Designing a nanobody against a carrier domain-containing protein from Hyphomicrobiales

Target sequence: MSRSEEILWEVRAVVVDTLGIDQDACPPNPSTRLFGSLPELDSFGVVELAGAIERRFGIQLEDDDFTTETFDTLGNLADVIDAKRH

Starting nanobody, numbered sequentially along its chain: QVQLQESGGGLVQAGGSLRLSCAASGSISRIFRTGWYRQAPGKEREFVATIVLERARKYADSVKGRFTISRDNAKNTVYLQMNSLKPEDTAVYYCAVQLEFGGSGEEAYDYWGQGTQVTVSS

A model of the two together, with the target as the first chain:
């Protein structure tokens, strides 16, 4: 499994677990829509997900990361996480 | 509706410190992002600092290491601690709040305060 596929699956798992949603609502694809598509991902959900991401991946999200682009798709979120780890 | 009141401004000598407060009141459930901006005479308003809830902070390069933004959730109040003040920091300081996650930049703020004057003399 490639590194890109591995991070997508890990990020998807955090999303599903944090939001308490059905796995089918968040397929492990880069194009999977998040903010605006998942009703559980509101302003509070964004903050909870951000915290779960920080704990899971050992990173710190900054103000510039809290954009609709970051949380638009699973792929976008994974890219931000990958950039913060490296 | 939300009302913002800045306080803590005044006259201070270069090298001194001030702490600004931004108190939010009215129909408030939660504030997503608070920002501080400043405007000197004849200049455009510029970004100073932001905080997302109690965690993610950002500062303008000109104030990094000297200014600290913090939040007291119990009081719906955000602070800007300003140390090592310089005459170039002289401006009216405005706070602004964004209630919900969504947009970014100055257009995303829902409410703005009236401003508090900070004057740093040499």
């Amino acid at each position: 499994m490639s590194r890109s596929e591995e991070i997508l699956w890990e990020v998807r798992a955090v999303v599903v677990d944090t939001l308490g949603i059905d796995q089918d609502a968040c397929p492990p694809n880069p194009s999977t829509r998040l903010f605006g598509s998942l009703p559980e991902l509101d302003s509070f959900g964004v903050v909870e997900l951000a915290g779960a991401i920080e704990r899971r991946f050992g990173i710190q999200l900054e103000d510039d990361d809290f954009t609709t682009e970051t949380f638009d798709t699973l792929g976008n979120l994974a890219d931000v996480i990958d950039a913060k780890r490296h | 509706q939300v009302q913002l009141q800045e306080s803590g401004g005044g006259l201070v000598q270069a090298g001194g410190s001030l702490r600004l407060s931004c108190a939010a009141s009215g129909s408030i459930s939660r504030i997503f992002r608070t920002g501080w901006y400043r405007q000197a005479p004849g200049k455009e308003r510029e970004f100073v600092a932001t905080i997302v809830l109690e965690r993610a902070r950002k500062y303008a390069d000109s104030v990094k290491g000297r200014f600290t933004i913090s939040r007291d959730n119990a009081k719906n109040t955000v602070y800007l601690q300003m140390n090592s003040l310089k005459p170039e920091d002289t401006a009216v300081y405005y706070c602004a709040v964004q209630l919900e996650f969504g947009g970014s930049g100055e257009e995303a703020y829902d409410y703005w305060g009236q401003g508090t004057q900070v004057t740093v003399s040499s």

All structures and outcomes here come from computational prediction, and none has been measured.

Variant 1. The starting nanobody is the incumbent, the best design so far, and it receives K58->H/F101->Y. In CDR2, K58 lies against target D63 and forms a salt bridge with D64. In CDR3, F101 nestles among target F35, S43, V46, F66, T67, T68 and F71. The variant is predicted to bind much more weakly. It has no reliable placement on the target, though a lost charge pair or a hydroxyl in largely nonpolar surroundings could be responsible.

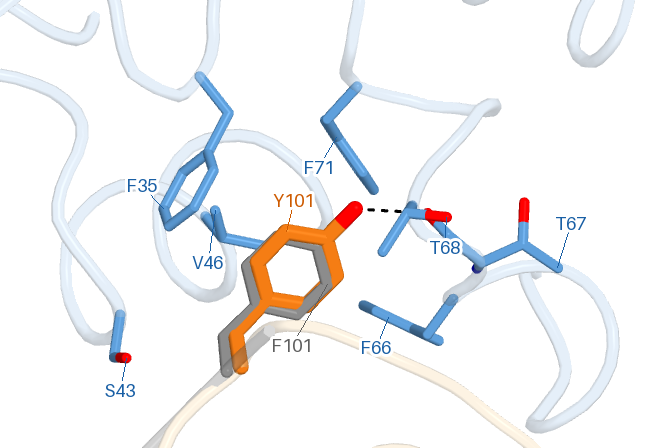
Binder F101->Y is shown with the old side chain gray, the new one orange and target residues, including F35, V46, F66 and F71, blue. Only one of the repeated predictions is pictured each time, with dashes for its possible hydrogen bonds; the text goes by what most predictions agree on, which may be fewer bonds.

Variant 2. T50->D/A56->K alters CDR2, where T50 hydrogen-bonds to target D63 and A56 rests against target E62 and F66. The prediction is weaker binding. The new contacts are uncertain, but an aspartate at binder position 50 would plausibly repel D63.

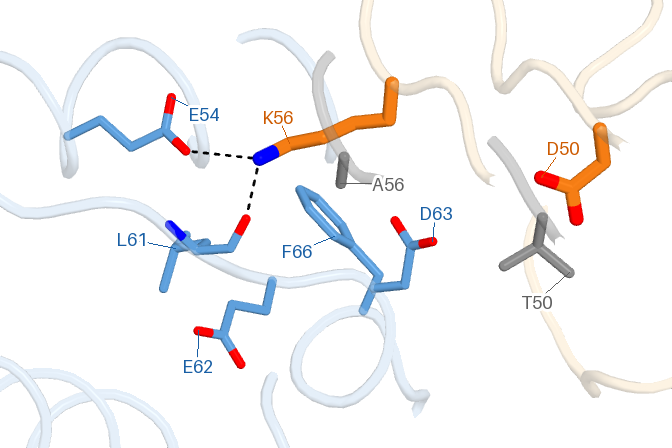
Binder T50->D and A56->K appear with target E54, L61, E62, D63 and F66.

Variant 3. F32->T/E100->Y replaces a CDR1 ring that lies on target V47 and F66, and a CDR3 glutamate that hydrogen-bonds to target S43. This nanobody is predicted to bind far more weakly. Its position on the target is unresolved. Threonine may cover the hydrophobic surface poorly, or tyrosine may be too bulky beside S43.

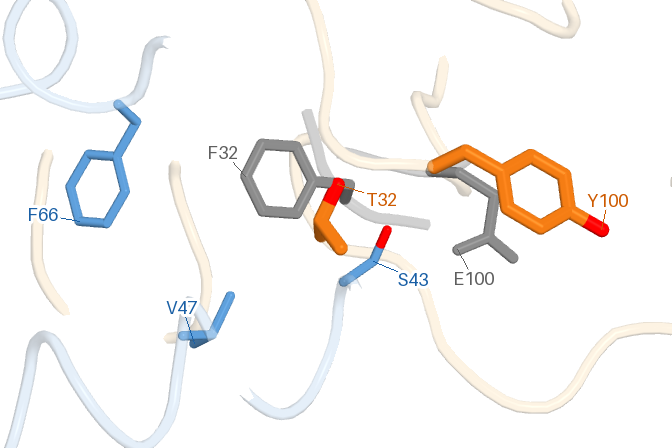
Binder F32->T and E100->Y are drawn with target S43, V47 and F66.

Variant 4. In R55->N/G102->L, the old CDR2 arginine forms a salt bridge with target E54, and the CDR3 glycine grazes target T68. Predicted binding is much weaker, and no dependable complex emerges. Asparagine cannot supply the charge, and leucine restricts a backbone that glycine leaves flexible, so either could contribute.

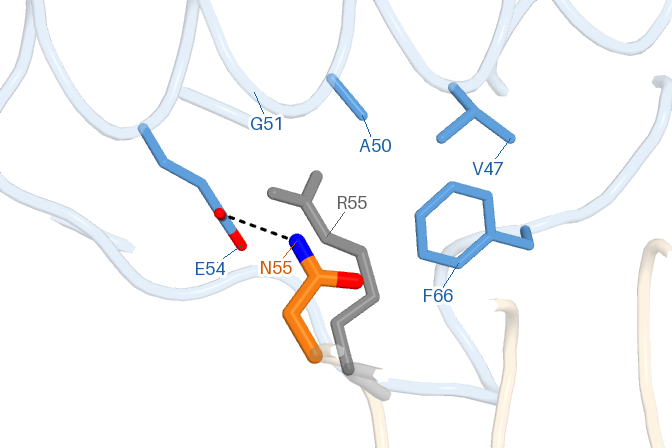
Binder R55->N is shown near target V47, A50, G51, E54 and F66.

Variant 5. F32->W/R55->H changes both the ring on target V47 and F66 and the partner of target E54. The pair is predicted to bind far more weakly than the incumbent. Without a trustworthy structure, we can only suspect that tryptophan crowds the site or that the shorter, mostly neutral histidine loses the salt bridge.

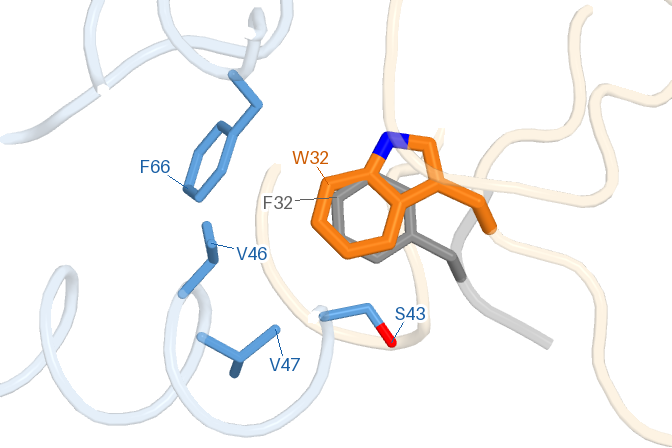
Binder F32->W appears beside target S43, V46, V47 and F66.

Variant 6. The replacements are R33->N/F101->N. In CDR1, R33 forms a salt bridge with target D63 and hydrogen-bonds to the backbone of F66, while binder F101 occupies the patch around target V46 and F66. Much weaker binding is predicted, with no clear binding geometry. Asparagine probably lacks both the charged reach of arginine and the nonpolar surface of phenylalanine.

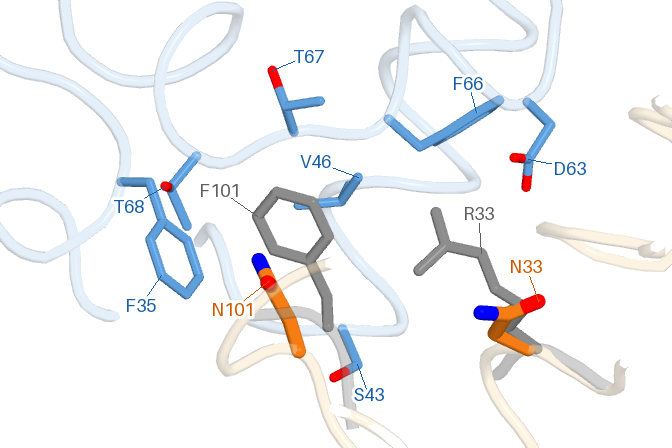
Binder R33->N and F101->N are overlaid on the incumbent's pose, with target residues including F35, V46, D63 and F66.

Variant 7. A56->D/R57->K changes neighbours in CDR2: A56 contacts target E62 and F66, and R57 only brushes target D63. The variant is predicted to bind much more weakly. Its contacts cannot be assigned, but a new carboxylate near the acidic E62 and D63 is a reasonable suspect.

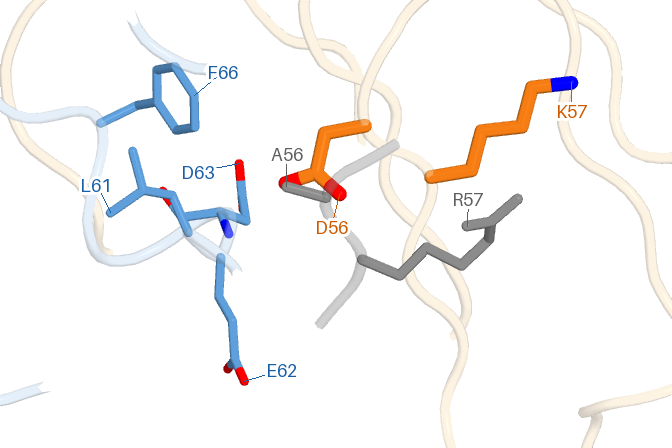
Binder A56->D and R57->K are drawn with target L61, E62, D63 and F66.

Variant 8. A108->G/Y109->F affects CDR3 residues that make no lasting contact with the target. The result is predicted to bind more weakly. Neither new residue makes a steady contact, so the interface contacts do not explain the loss.

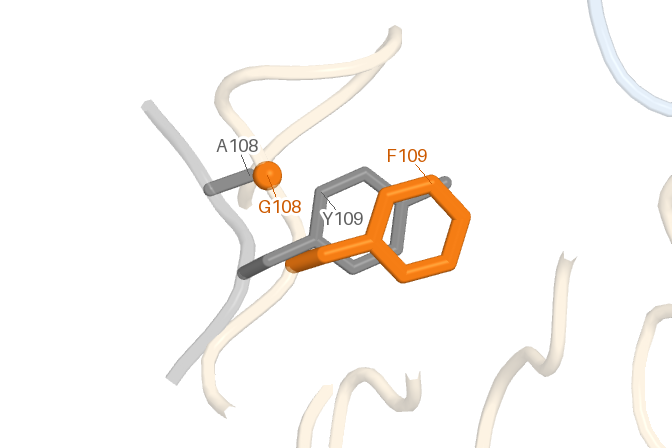
Binder A108->G and Y109->F are shown, with no target residue near enough to draw.

Variant 9. R55->F/R57->H replaces the arginine paired with target E54 and the one grazing target D63. Binding is predicted to be weaker. F55 now rests on target V47 and E54, and H57 skims E62 and D63. Elsewhere, binder R33 gains packing against D63, while A56 loses it against E62. The added packing apparently fails to repay the loss of positive charge beside an acidic surface.

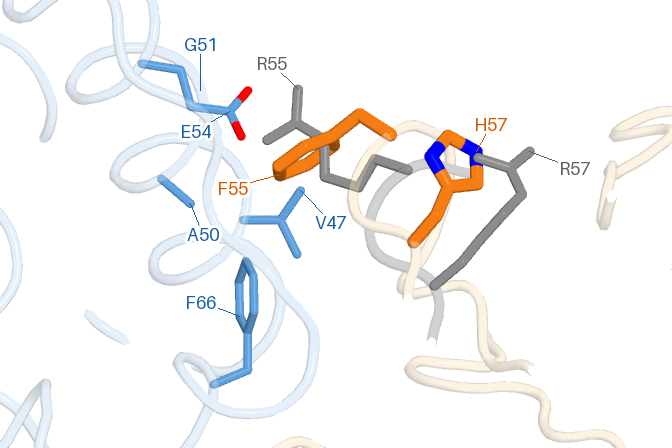
Binder R55->F and R57->H appear with target V47, A50, G51, E54 and F66.

Variant 10. The replacements are F32->M/T50->S/V52->T/R55->S. F32 touches target V47 and F66, and in CDR2, T50 bonds to target D63, V52 leans on F66 and R55 pairs with E54. The combination is predicted to bind far more weakly and cannot be placed with confidence. Poorer nonpolar cover for F66 may matter, although no single replacement can be blamed.

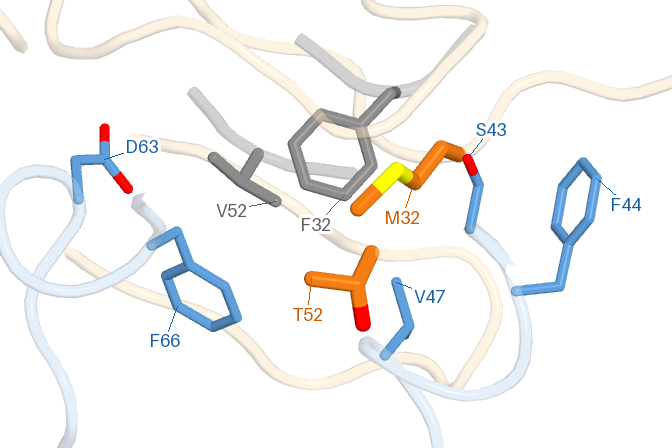
Binder F32->M and V52->T are shown with target S43, F44, V47, D63 and F66.

Variant 11. R30->S/R55->S/A56->V/G102->I spans all three CDRs. R30, in CDR1, lies against target F44, R55 pairs with target E54, A56 meets target E62 and F66, and G102 brushes target T68. Predicted binding falls sharply, and the arrangement of the complex is uncertain. The serines may give up contacts, while the branched side chains may crowd places that held small residues.

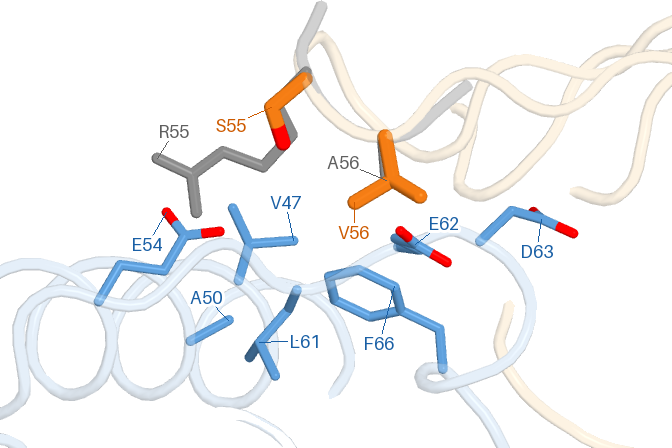
Binder R55->S and A56->V are superimposed on the incumbent's pose, near target residues including E54, E62 and F66.

Variant 12. R30->L/R33->H/R55->K/E100->D changes the binder's partners for target F44, for D63 and the F66 backbone, for E54 and for S43, respectively. This design is predicted to bind much more weakly, with no reliable contacts to inspect. Each new side chain is shorter, so even those that keep their charge might fall short of their partners.

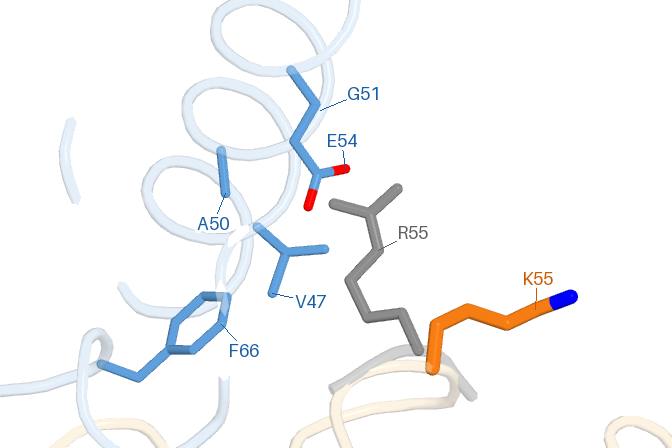
Binder R55->K is laid onto the incumbent's pose, with target V47, A50, G51, E54 and F66.

Variant 13. Still on the starting sequence, V52->I/F101->L enlarges the valine touching target F66 and exchanges the ring in the patch around target F35, V46 and F66. The variant is predicted to bind much more tightly and becomes the incumbent. I52 stays on F66, and L101 keeps all of phenylalanine's partners, including the backbone hydrogen bond to S43. Binder F32 gains contact with target S43, L53 with target F44, and R33 bonds to the D63 backbone. Binder A56 and K58 lose packing on E62 and D64, respectively. Reshaping these side chains while keeping them hydrophobic may let the surfaces settle together better, but their separate contributions are unknown.

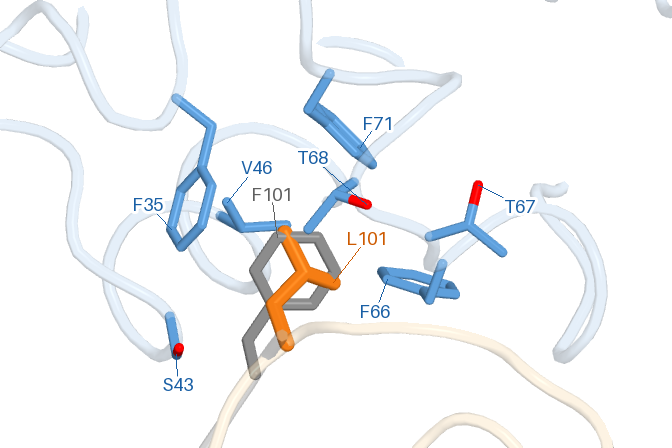
Binder F101->L is drawn among target F35, S43, V46, F66, T67, T68 and F71.

Variant 14. With I52 and L101 carried forward, the replacements are L53->G/A56->S/E100->N/E106->V. In CDR2, L53 rests on target F44 and V47, and A56 grazes F66. In CDR3, E100 bonds to target S43, and E106 has no steady partner. This nanobody is predicted to bind more tightly and takes over as incumbent, with all four replacements kept. G53 only skims V47, S56 still grazes F66, N100 preserves the S43 bond, and V106 has no lasting contact. Binder T50 and framework F47 gain packing against target D63, and K58 switches its salt bridge from target D64 to E54. Shedding two negative charges may suit this acidic site, and glycine may let CDR2 adjust, though neither effect is isolated.

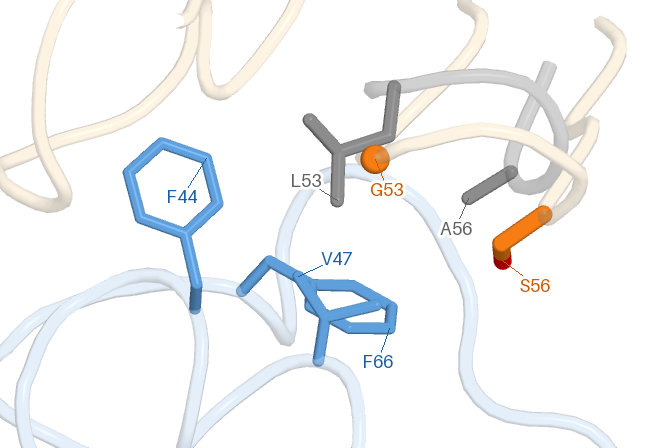
Binder L53->G and A56->S appear with target F44, V47 and F66.

Variant 15. R30->L/I52->Y changes the new incumbent's contacts with target F44 and F66, respectively. The variant is predicted to bind far more weakly. L30 hardly reaches F44, while Y52 touches target V47 and F66 and hydrogen-bonds to D63. Binder L101 gains target F71 but loses packing on S43, R33 loses its bond to the F66 backbone, and K58 its packing on D63. The large tyrosine may win its contacts by displacing its neighbours, and the thinner cover on F44 could add to the cost.

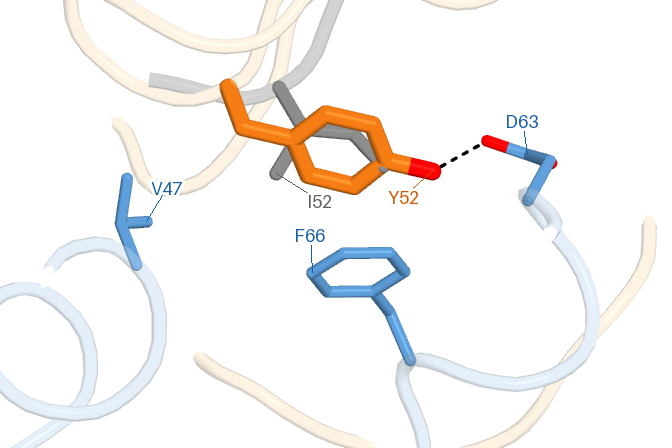
Binder I52->Y is shown with target V47, D63 and F66.

Variant 16. The incumbent receives F32->L/R33->Y/L101->N/G102->A. F32 covers target S43, V47 and F66, R33 holds target D63 and the F66 backbone, L101 sits in the patch around target V46, and G102 now shares a backbone-to-backbone hydrogen bond with target T68. Much weaker binding is predicted, without a credible placement. Losing the salt bridge and making position 101 polar are both plausible causes.

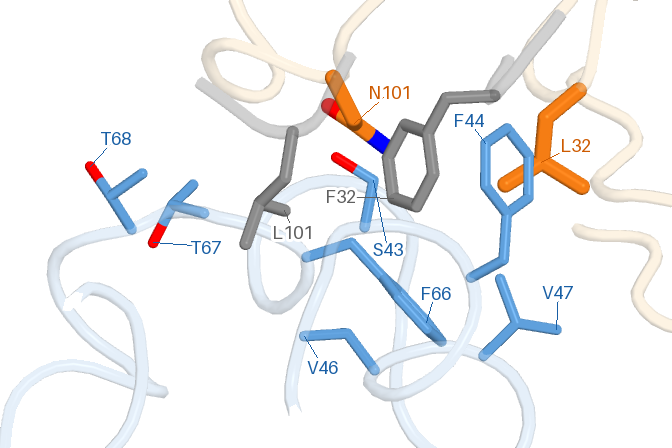
Binder F32->L and L101->N are overlaid on the incumbent's pose, with target residues including S43, V46, V47, F66 and T68.

The best design overall is variant 14, which carries V52->I/L53->G/A56->S/E100->N/F101->L/E106->V and is predicted to bind much more tightly than the start, through a confidently modelled interface.

Final sequence: QVQLQESGGGLVQAGGSLRLSCAASGSISRIFRTGWYRQAPGKEREFVATIIGERSRKYADSVKGRFTISRDNAKNTVYLQMNSLKPEDTAVYYCAVQLNLGGSGVEAYDYWGQGTQVTVSS

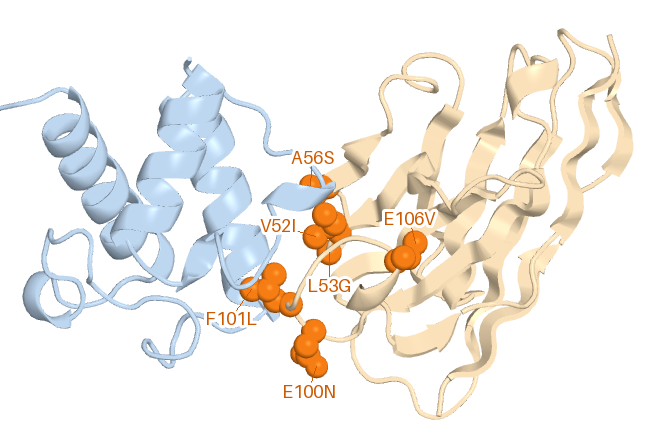
The whole final complex shows the target in pale blue, the binder in pale orange and the side chains that differ from the start as orange spheres.

The predictions favor a binder that covers the target's hydrophobic surface around V46, V47 and F66 with nonpolar side chains of suitable size: phenylalanine at 32, isoleucine at 52 and leucine at 101. Beside this core, binder R30 lies on target F44, N100 hydrogen-bonds to target S43, and G102 bonds through its backbone to target T68.

Along the acidic edge, they favor positive charges and hydrogen-bond donors. Binder R33 and T50 engage target D63, supported by framework F47, and K58 pairs with target E54. Small residues at binder positions 53 and 56 are compatible with this arrangement. Every variant replacing R55 fares worse, although it is not among the final design's main contacts.

Because replacements always come in groups, the cautions for single positions are inferences. The predictions discourage polar groups at 101, threonine or tyrosine at 52, acidic residues at 50 or 56, anything larger than glycine at 102, and replacing F32 or R33.